# Reshaping a minibinder against a streptococcal isochorismatase

The target, an isochorismatase sequence from Streptococcus: MSPLLNRKSDEKVFQKKYNSIFKETGLKDYLDKEDIGRLVLCGMQTEYCVDASVKVGFEFDYKLVIPEGAFTTFDGEDASAEKINTFYQKIWDRRFVDVLDYKNIFN

The starting binder, an 84-residue miniprotein: NKKLDDDDDDKPAVIIIGFIGGQNPAVVLNKKYGKKFVKYLIKMFKKFEKEIKGLSEEEKMKKAKELQKKIMKKAEKLLKEQNQ

The two are predicted to dock like this:
């Protein structure tokens, strides 16, 4: 088992039990303490953890950025991962987040 | 918050690591290591999308767990380097 999975969540690593990275994790308290207001979000699954974290982060007034291609999910019976990713990117972009090429995020 | 891009390049990047089930951490990386991680993740996700095509749900779950292990190992490495 990865040491990161068994690690304390009291500094830069926040263990989560729910889809949102904020629910009962202490992440928001940490970000507020560090005066961090701009978040680059990535991970999976697009329609679950990523979408939940986008919506909650937006509600908390964070400036959100998602690198293009830095989120994915499974193929479903009625939609491919590609179609799901495209669908959610279209919902998020310029409404909740800025979707950017990663080369333009960290300059 | 002060504006410099207003929010200056020195602020930490927050990186979600959300996976199926269990304790799936969110990891906070700074700009330098956040960029490295995002680049790695894009490559791994593109590969994953190709690998799971046509697989059963059991096989997809197995591939997802393998991906999770690789990503967590990479995150651990970058976090260690960030803290040096």

The binder's first strand lay along the target's L39–C42 strand, and its second paired with target K12 and F14. Its first helix ran from target F106 and Y102, across the P67–T72 stretch, to F74, where the second helix joined it. Every structure and outcome here was computed, and none was measured in an assay.

Each mutant was built on the working design, the best so far, and compared with it. All replacements are in the binder.

## A13F + E76Y

A13, in the first strand, rested against target V40, while E76, in the second helix, had no steady partner. With both replaced, the predicted verdict was no change. F13 still met V40, and Y76 reached target L5 and V13, but the added aromatic surface earned the pair no place in the working design.

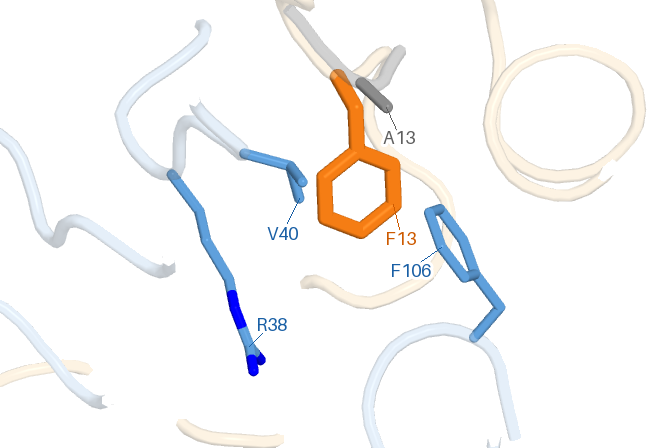
A13F beside target R38, V40 and F106, with the old side chain gray, the new one orange and target residues blue. Only one of the repeated predictions is pictured each time, with dashes for its possible hydrogen bonds; some don't hold up in repeat predictions, and the text doesn't count them.

## V38I + K39M

In the first helix, V38 touched target P67, Y102 and F106, and K39 leaned on Y102. Predicted affinity was unchanged. Both new side chains kept the same partners, suggesting that nonpolar contact mattered more here than lysine's charge.

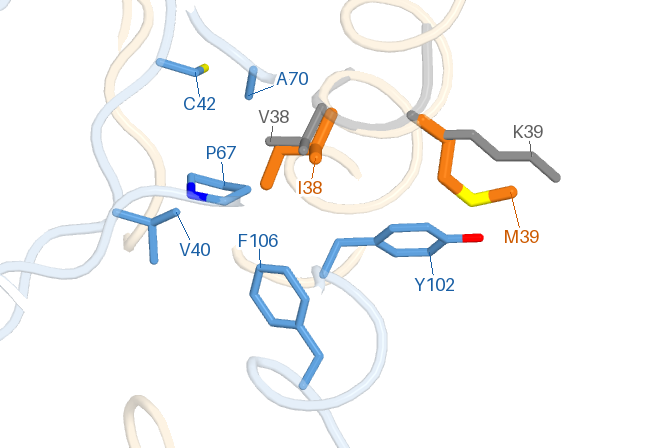
V38I + K39M near target P67, Y102 and F106.

## A26I + K60Q

A26, in the second strand, made a backbone hydrogen bond with target F14 and touched I21. K60, in the second helix, lay against target F74. The mutant was predicted to enhance affinity and became the working design.

I26 kept the backbone bond and spread across target F14, K16, I21 and T25, plausibly filling space that alanine had left open. Q60 held F74 and added a hydrogen bond to the target's D75 backbone. Binder N24 also gained a backbone bond with target K16. Either replacement could have supplied the benefit.

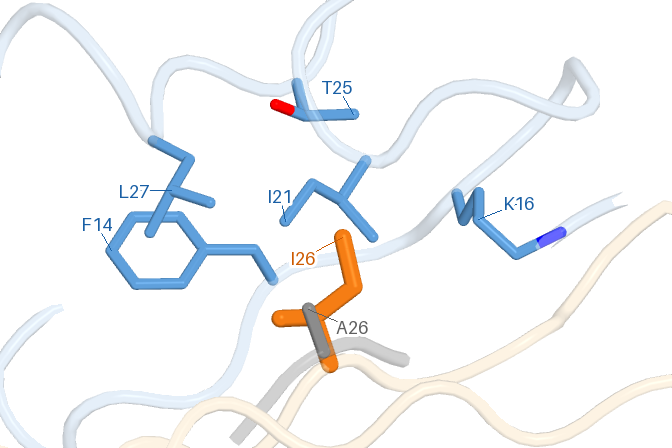
A26I among target F14, K16, I21, T25 and L27.

## I16V + M72L

I16, in the first strand, only grazed target C42, and M72, in the second helix, brushed target S2 and L4. In the prediction, the mutant performed like the working design. V16 settled against C42, and L72 against target S2, L4 and L5, but these conservative swaps apparently added too little to matter.

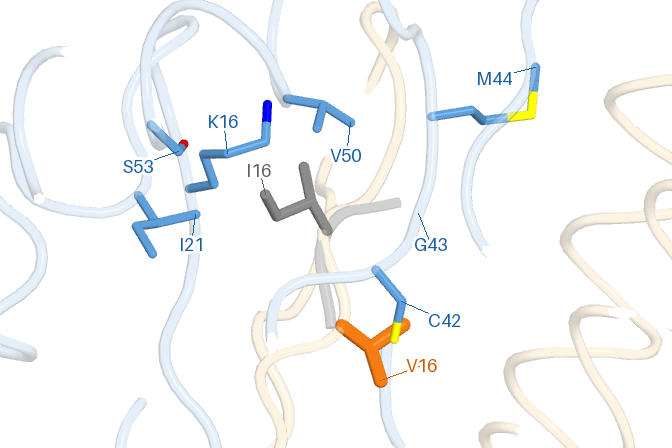
I16V near target C42, G43 and M44.

## K2P + L4F + P25E

Binder loop residues K2 and L4 had no lasting target contact, and P25, in the second strand, skimmed target V13, F14 and Q15. The computed outcome was no change in binding. P2 and F4 stayed unengaged, while E25 hydrogen-bonded to target S2, a bond that may be worth little in competition with water.

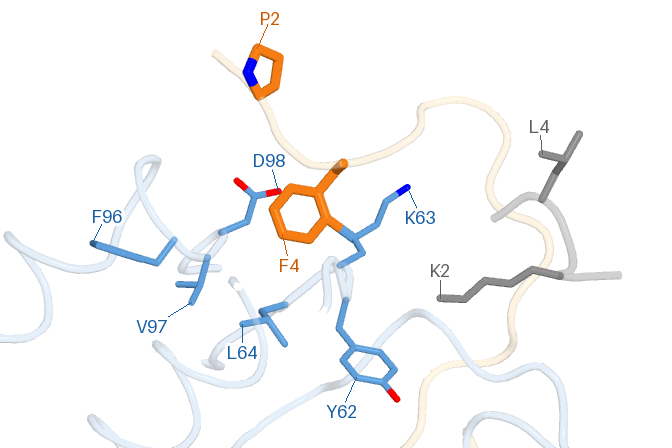
L4F + K2P, with the old binder laid onto the new pose and target Y62, F96 and D98 among the residues shown.

## V28L + Q60S + M72N

V28 paired with the target's K12 backbone and touched F14. Q60 held target F74 and D75, and M72 lay loosely by target S2 and L4. The calculation suggested unchanged binding. L28 extended to target L27 and Y30, S60 kept only F74, and N72 met target L4. Either the D75 bond was dispensable or gains elsewhere offset its loss.

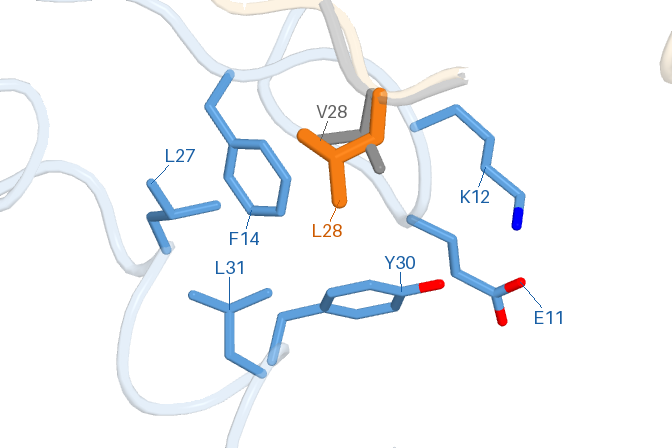
V28L near target K12, F14, L27 and Y30.

## K3Y + I16W + L41I

Loop residue K3 had no regular partner, I16 made only glancing contact with target C42, and L41, in the first helix, rested on that same cysteine. The predicted verdict was an improvement, and all three replacements were carried forward.

W16 covered target C42 and G43, where a broad ring could lie against the backbone left exposed by glycine. I41 kept C42 and added target A70, and binder A13 gained a backbone bond with target R38. Y3 remained unengaged, so tighter packing around C42 seems the likeliest explanation, though no replacement was isolated.

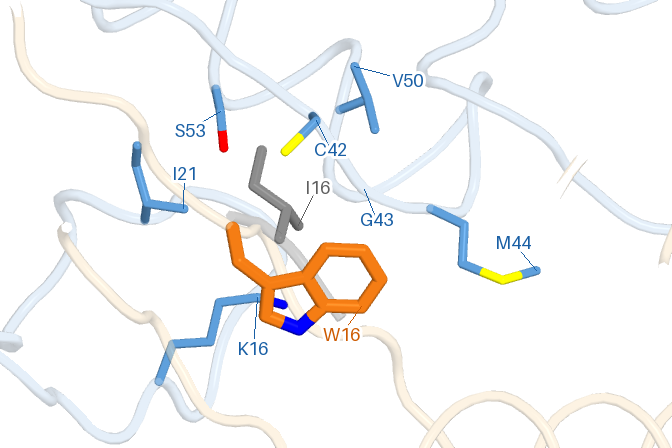
I16W near target C42, G43 and M44.

## K11G + P12V + F19D

In the loops flanking the first strand, K11 brushed target E34–I36 and R38, P12 touched R38, and F19 lay on M44. Modelled affinity stayed about the same. G11 formed backbone bonds with target G37 and R38, and V12 kept R38. D19 traded M44 for target C49, while binder I17 lost target C42 and V50. Gains and losses may have cancelled.

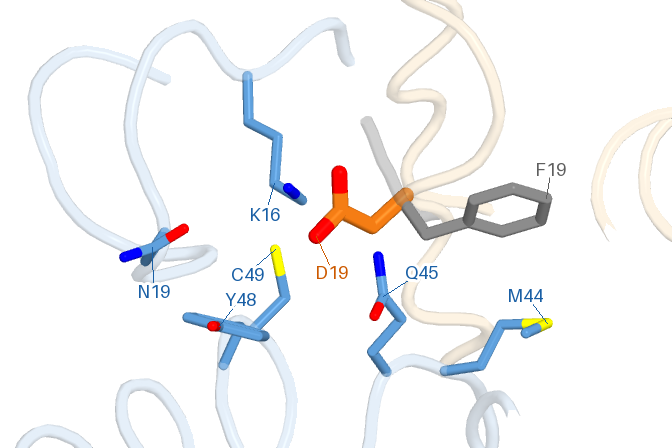
F19D near target M44, Q45 and C49.

## W16F + E49L

W16 covered target C42 and G43, and E49, in the first helix, hydrogen-bonded to target T72 and N85. The mutant was predicted to preserve affinity. F16 kept both partners, so a smaller ring apparently sufficed. L49 gave up the hydrogen bonds, perhaps compensated by a new salt bridge from binder K53 to target E82.

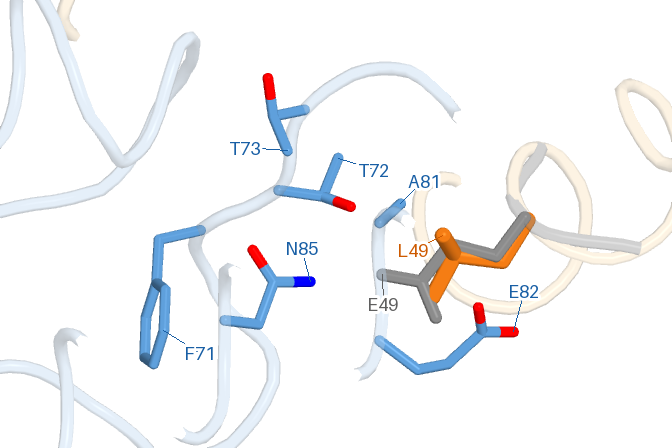
E49L near target T72, E82 and N85.

## F19M + I42E

F19 rested on target M44, and I42, in the first helix, touched target G69, A70 and Y102. The modelled mutant matched the working design. M19 retained M44, and E42 retained A70 and Y102. Glutamate's methylenes may have supplied that contact while its charge faced solvent.

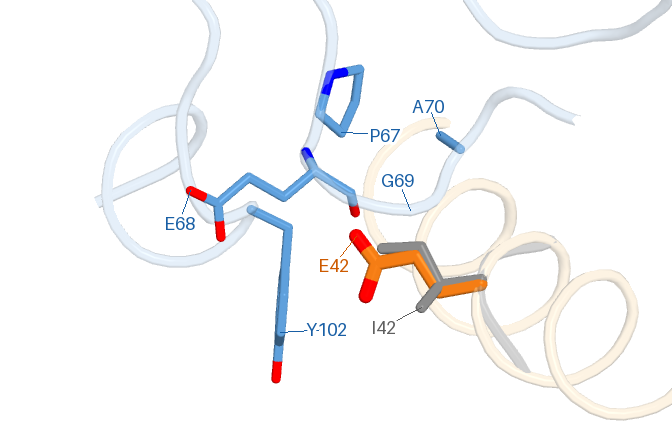
I42E near target G69, A70 and Y102.

## K11R + P25A

K11 hovered near target E34–I36 and R38, and P25 now touched target L5. No change in binding was predicted. R11 was as loosely engaged as the lysine, and A25 merely skimmed target F14 and Q15, suggesting that neither side chain bore much load.

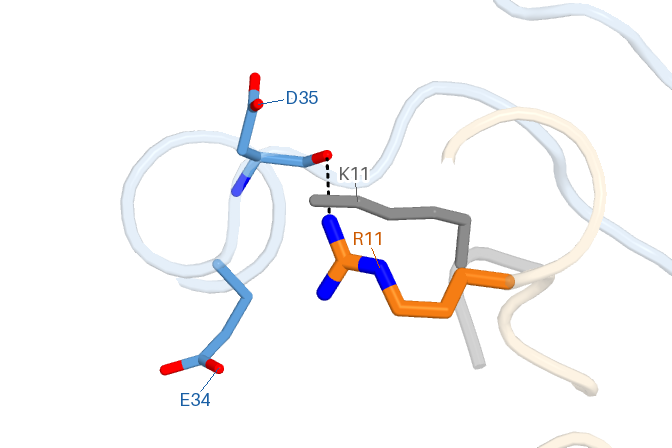
K11R beside target E34 and D35.

## A13I + K39E + Q60K

A13 touched target I36 and made backbone bonds with R38 and V40. K39 leaned on target Y102, and Q60 held target F74 and D75. The calculation pointed to poorer binding, and the mutant was set aside.

I13 and E39 kept their predecessors' partners, but K60 lost D75. Binder I52 also lost that aspartate, and binder I41 lost target C42. These losses may have added up, but the Q60S mutant had shed the D75 bond without penalty, and the contacts did not single out a culprit.

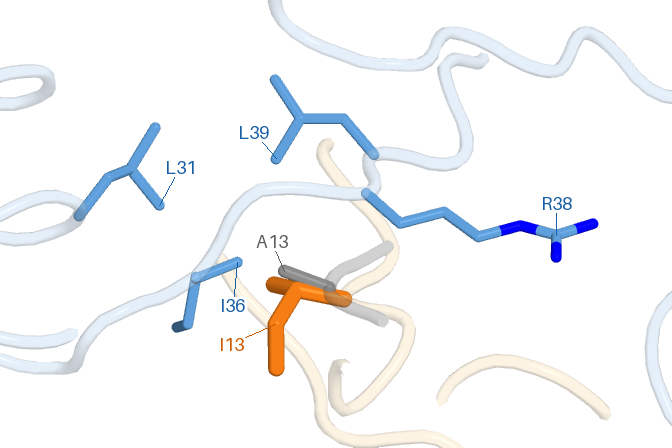
A13I among target L31, I36, R38 and L39.

## I15V + I17K + I42T

In the first strand, I15 nestled against target I21, L39 and L41, and I17 against target I21, L41, C42, C49 and V50. Their backbones bonded along the target's V40–M44 stretch. I42 touched target G69, A70 and Y102. The predicted verdict was impaired binding, so the working design stood.

Both strand positions lost their backbone bonds. V15 only grazed C42, K17 brought its positive charge close to target K16, and T42 lost Y102. Putting lysine into a hydrophobic site probably unseated the strand, although the other replacements may have contributed.

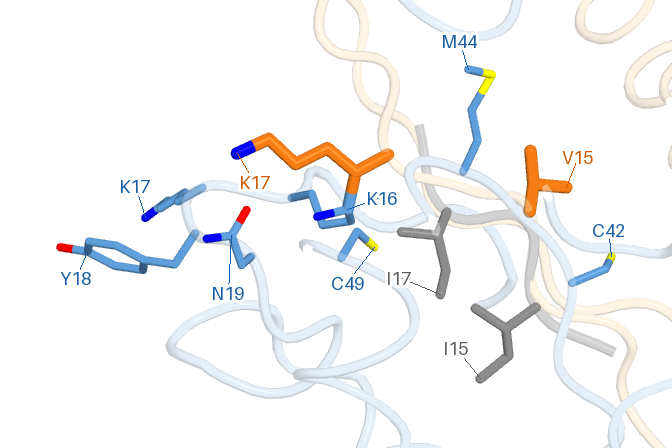
I17K + I15V near target K16, C42, M44 and C49, with the old binder laid onto the new pose.

## P12A + F48Y

P12 touched target R38, and F48, in the first helix, lay against target M44, T72 and F74. Computed affinity held level. A12 kept R38, and Y48 kept the ring's contacts while hydrogen-bonding to the target's T73 backbone. That bond may only have repaid the cost of taking the hydroxyl out of water.

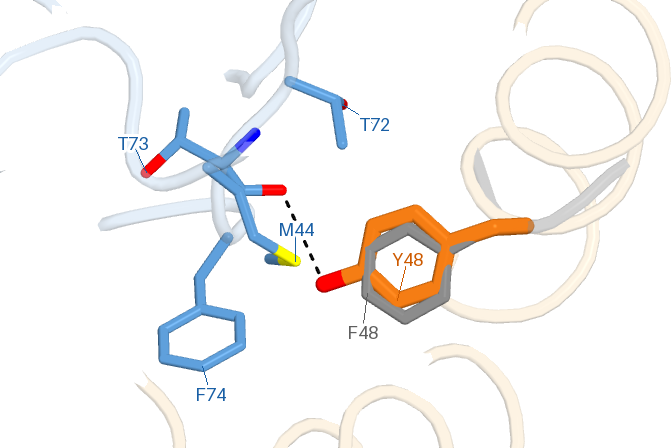
F48Y among target M44, T72, T73 and F74.

## K39F + E49D + Q60D

K39 touched target Y102, E49 bonded to target T72 and N85, and Q60 engaged target F74 and D75. This set was predicted to preserve affinity. F39 stayed on Y102, the shorter D49 bonded only to T72, and D60 kept only F74. The N85 and D75 bonds again looked expendable.

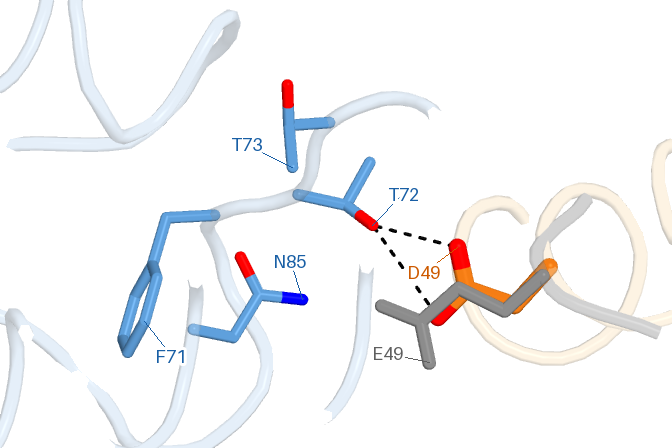
E49D near target T72, T73 and N85.

## I26V + K31E

I26 contacted target F14, K16, I21 and T25, and K31, in the first helix, lay on target F106. The mutant was computed to perform like the working design. V26 lost only T25, so a smaller branched side chain seemed adequate. E31 kept F106 and hydrogen-bonded to the target's N107 backbone.

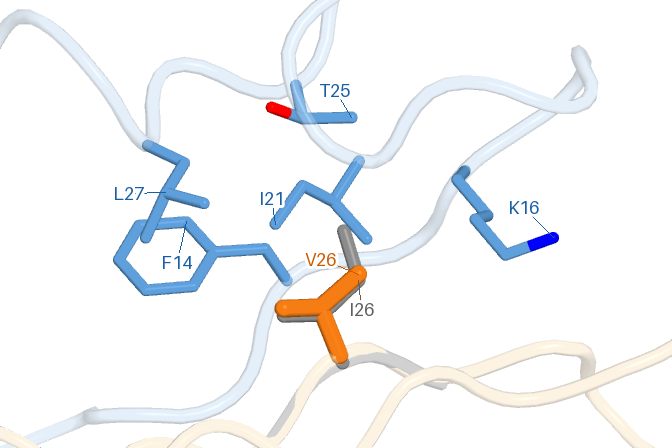
I26V among target F14, K16, I21 and T25.

## P12V + F19Q + Q23G

Among the loop residues, P12 touched target R38, F19 rested on M44, and Q23 brushed target L5, N6 and Q15. Predicted binding was again unchanged. V12 kept R38, Q19 met target M44 and Q45, and G23 had no steady partner. Binder N24 lost its backbone bond with target K16, so these loops appeared forgiving.

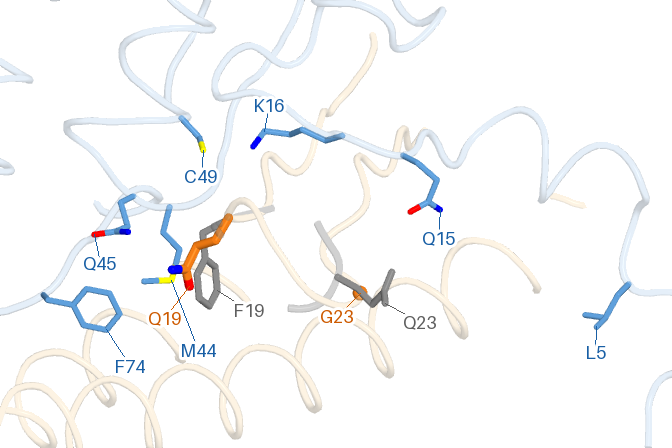
F19Q + Q23G near target L5, Q15, M44 and Q45.

## What the target wants from a binder

The best design carried K3Y + I16W + A26I + L41I + K60Q. It was predicted to bind better than the starting binder, with a confidently modelled interface.

Its sequence: NKYLDDDDDDKPAVIWIGFIGGQNPIVVLNKKYGKKFVKYIIKMFKKFEKEIKGLSEEEQMKKAKELQKKIMKKAEKLLKEQNQ

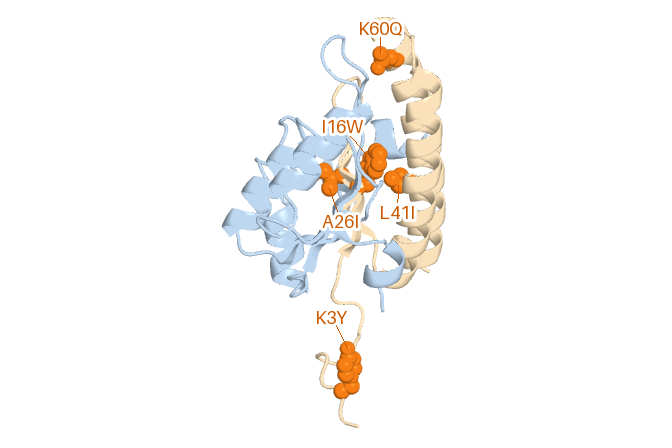
The final complex, with the target pale blue, the binder pale orange and side chains that differ from the start as orange spheres.

The predictions favored backbone pairing backed by hydrophobic packing. Binder positions 13, 15 and 17 paired along target R38–M44, with isoleucines at 15 and 17 against the nonpolar surface around target I21 and L41. Positions 26 and 28 paired with target F14 and K12. The favored designs had isoleucine or valine at 26, an aromatic ring at 16 over target C42 and G43, and isoleucine at 41, though each arrived alongside other replacements.

Along the first helix, the models suited a branched aliphatic residue at 38 against target P67, Y102 and F106, and a ring at 48 against target M44 and F74. Binder F45, never varied, covered target G43 and A70–T72. Glutamine was retained at 60, but serine and aspartate were tolerated, as was considerable variety at binder positions 11, 12, 19, 25 and 49.

The predictions argued against shrinking position 15 while putting a charge at 17, and less explicably against A13I + K39E + Q60K together. Extra hydrogen bonds at the rim generally brought no predicted gain.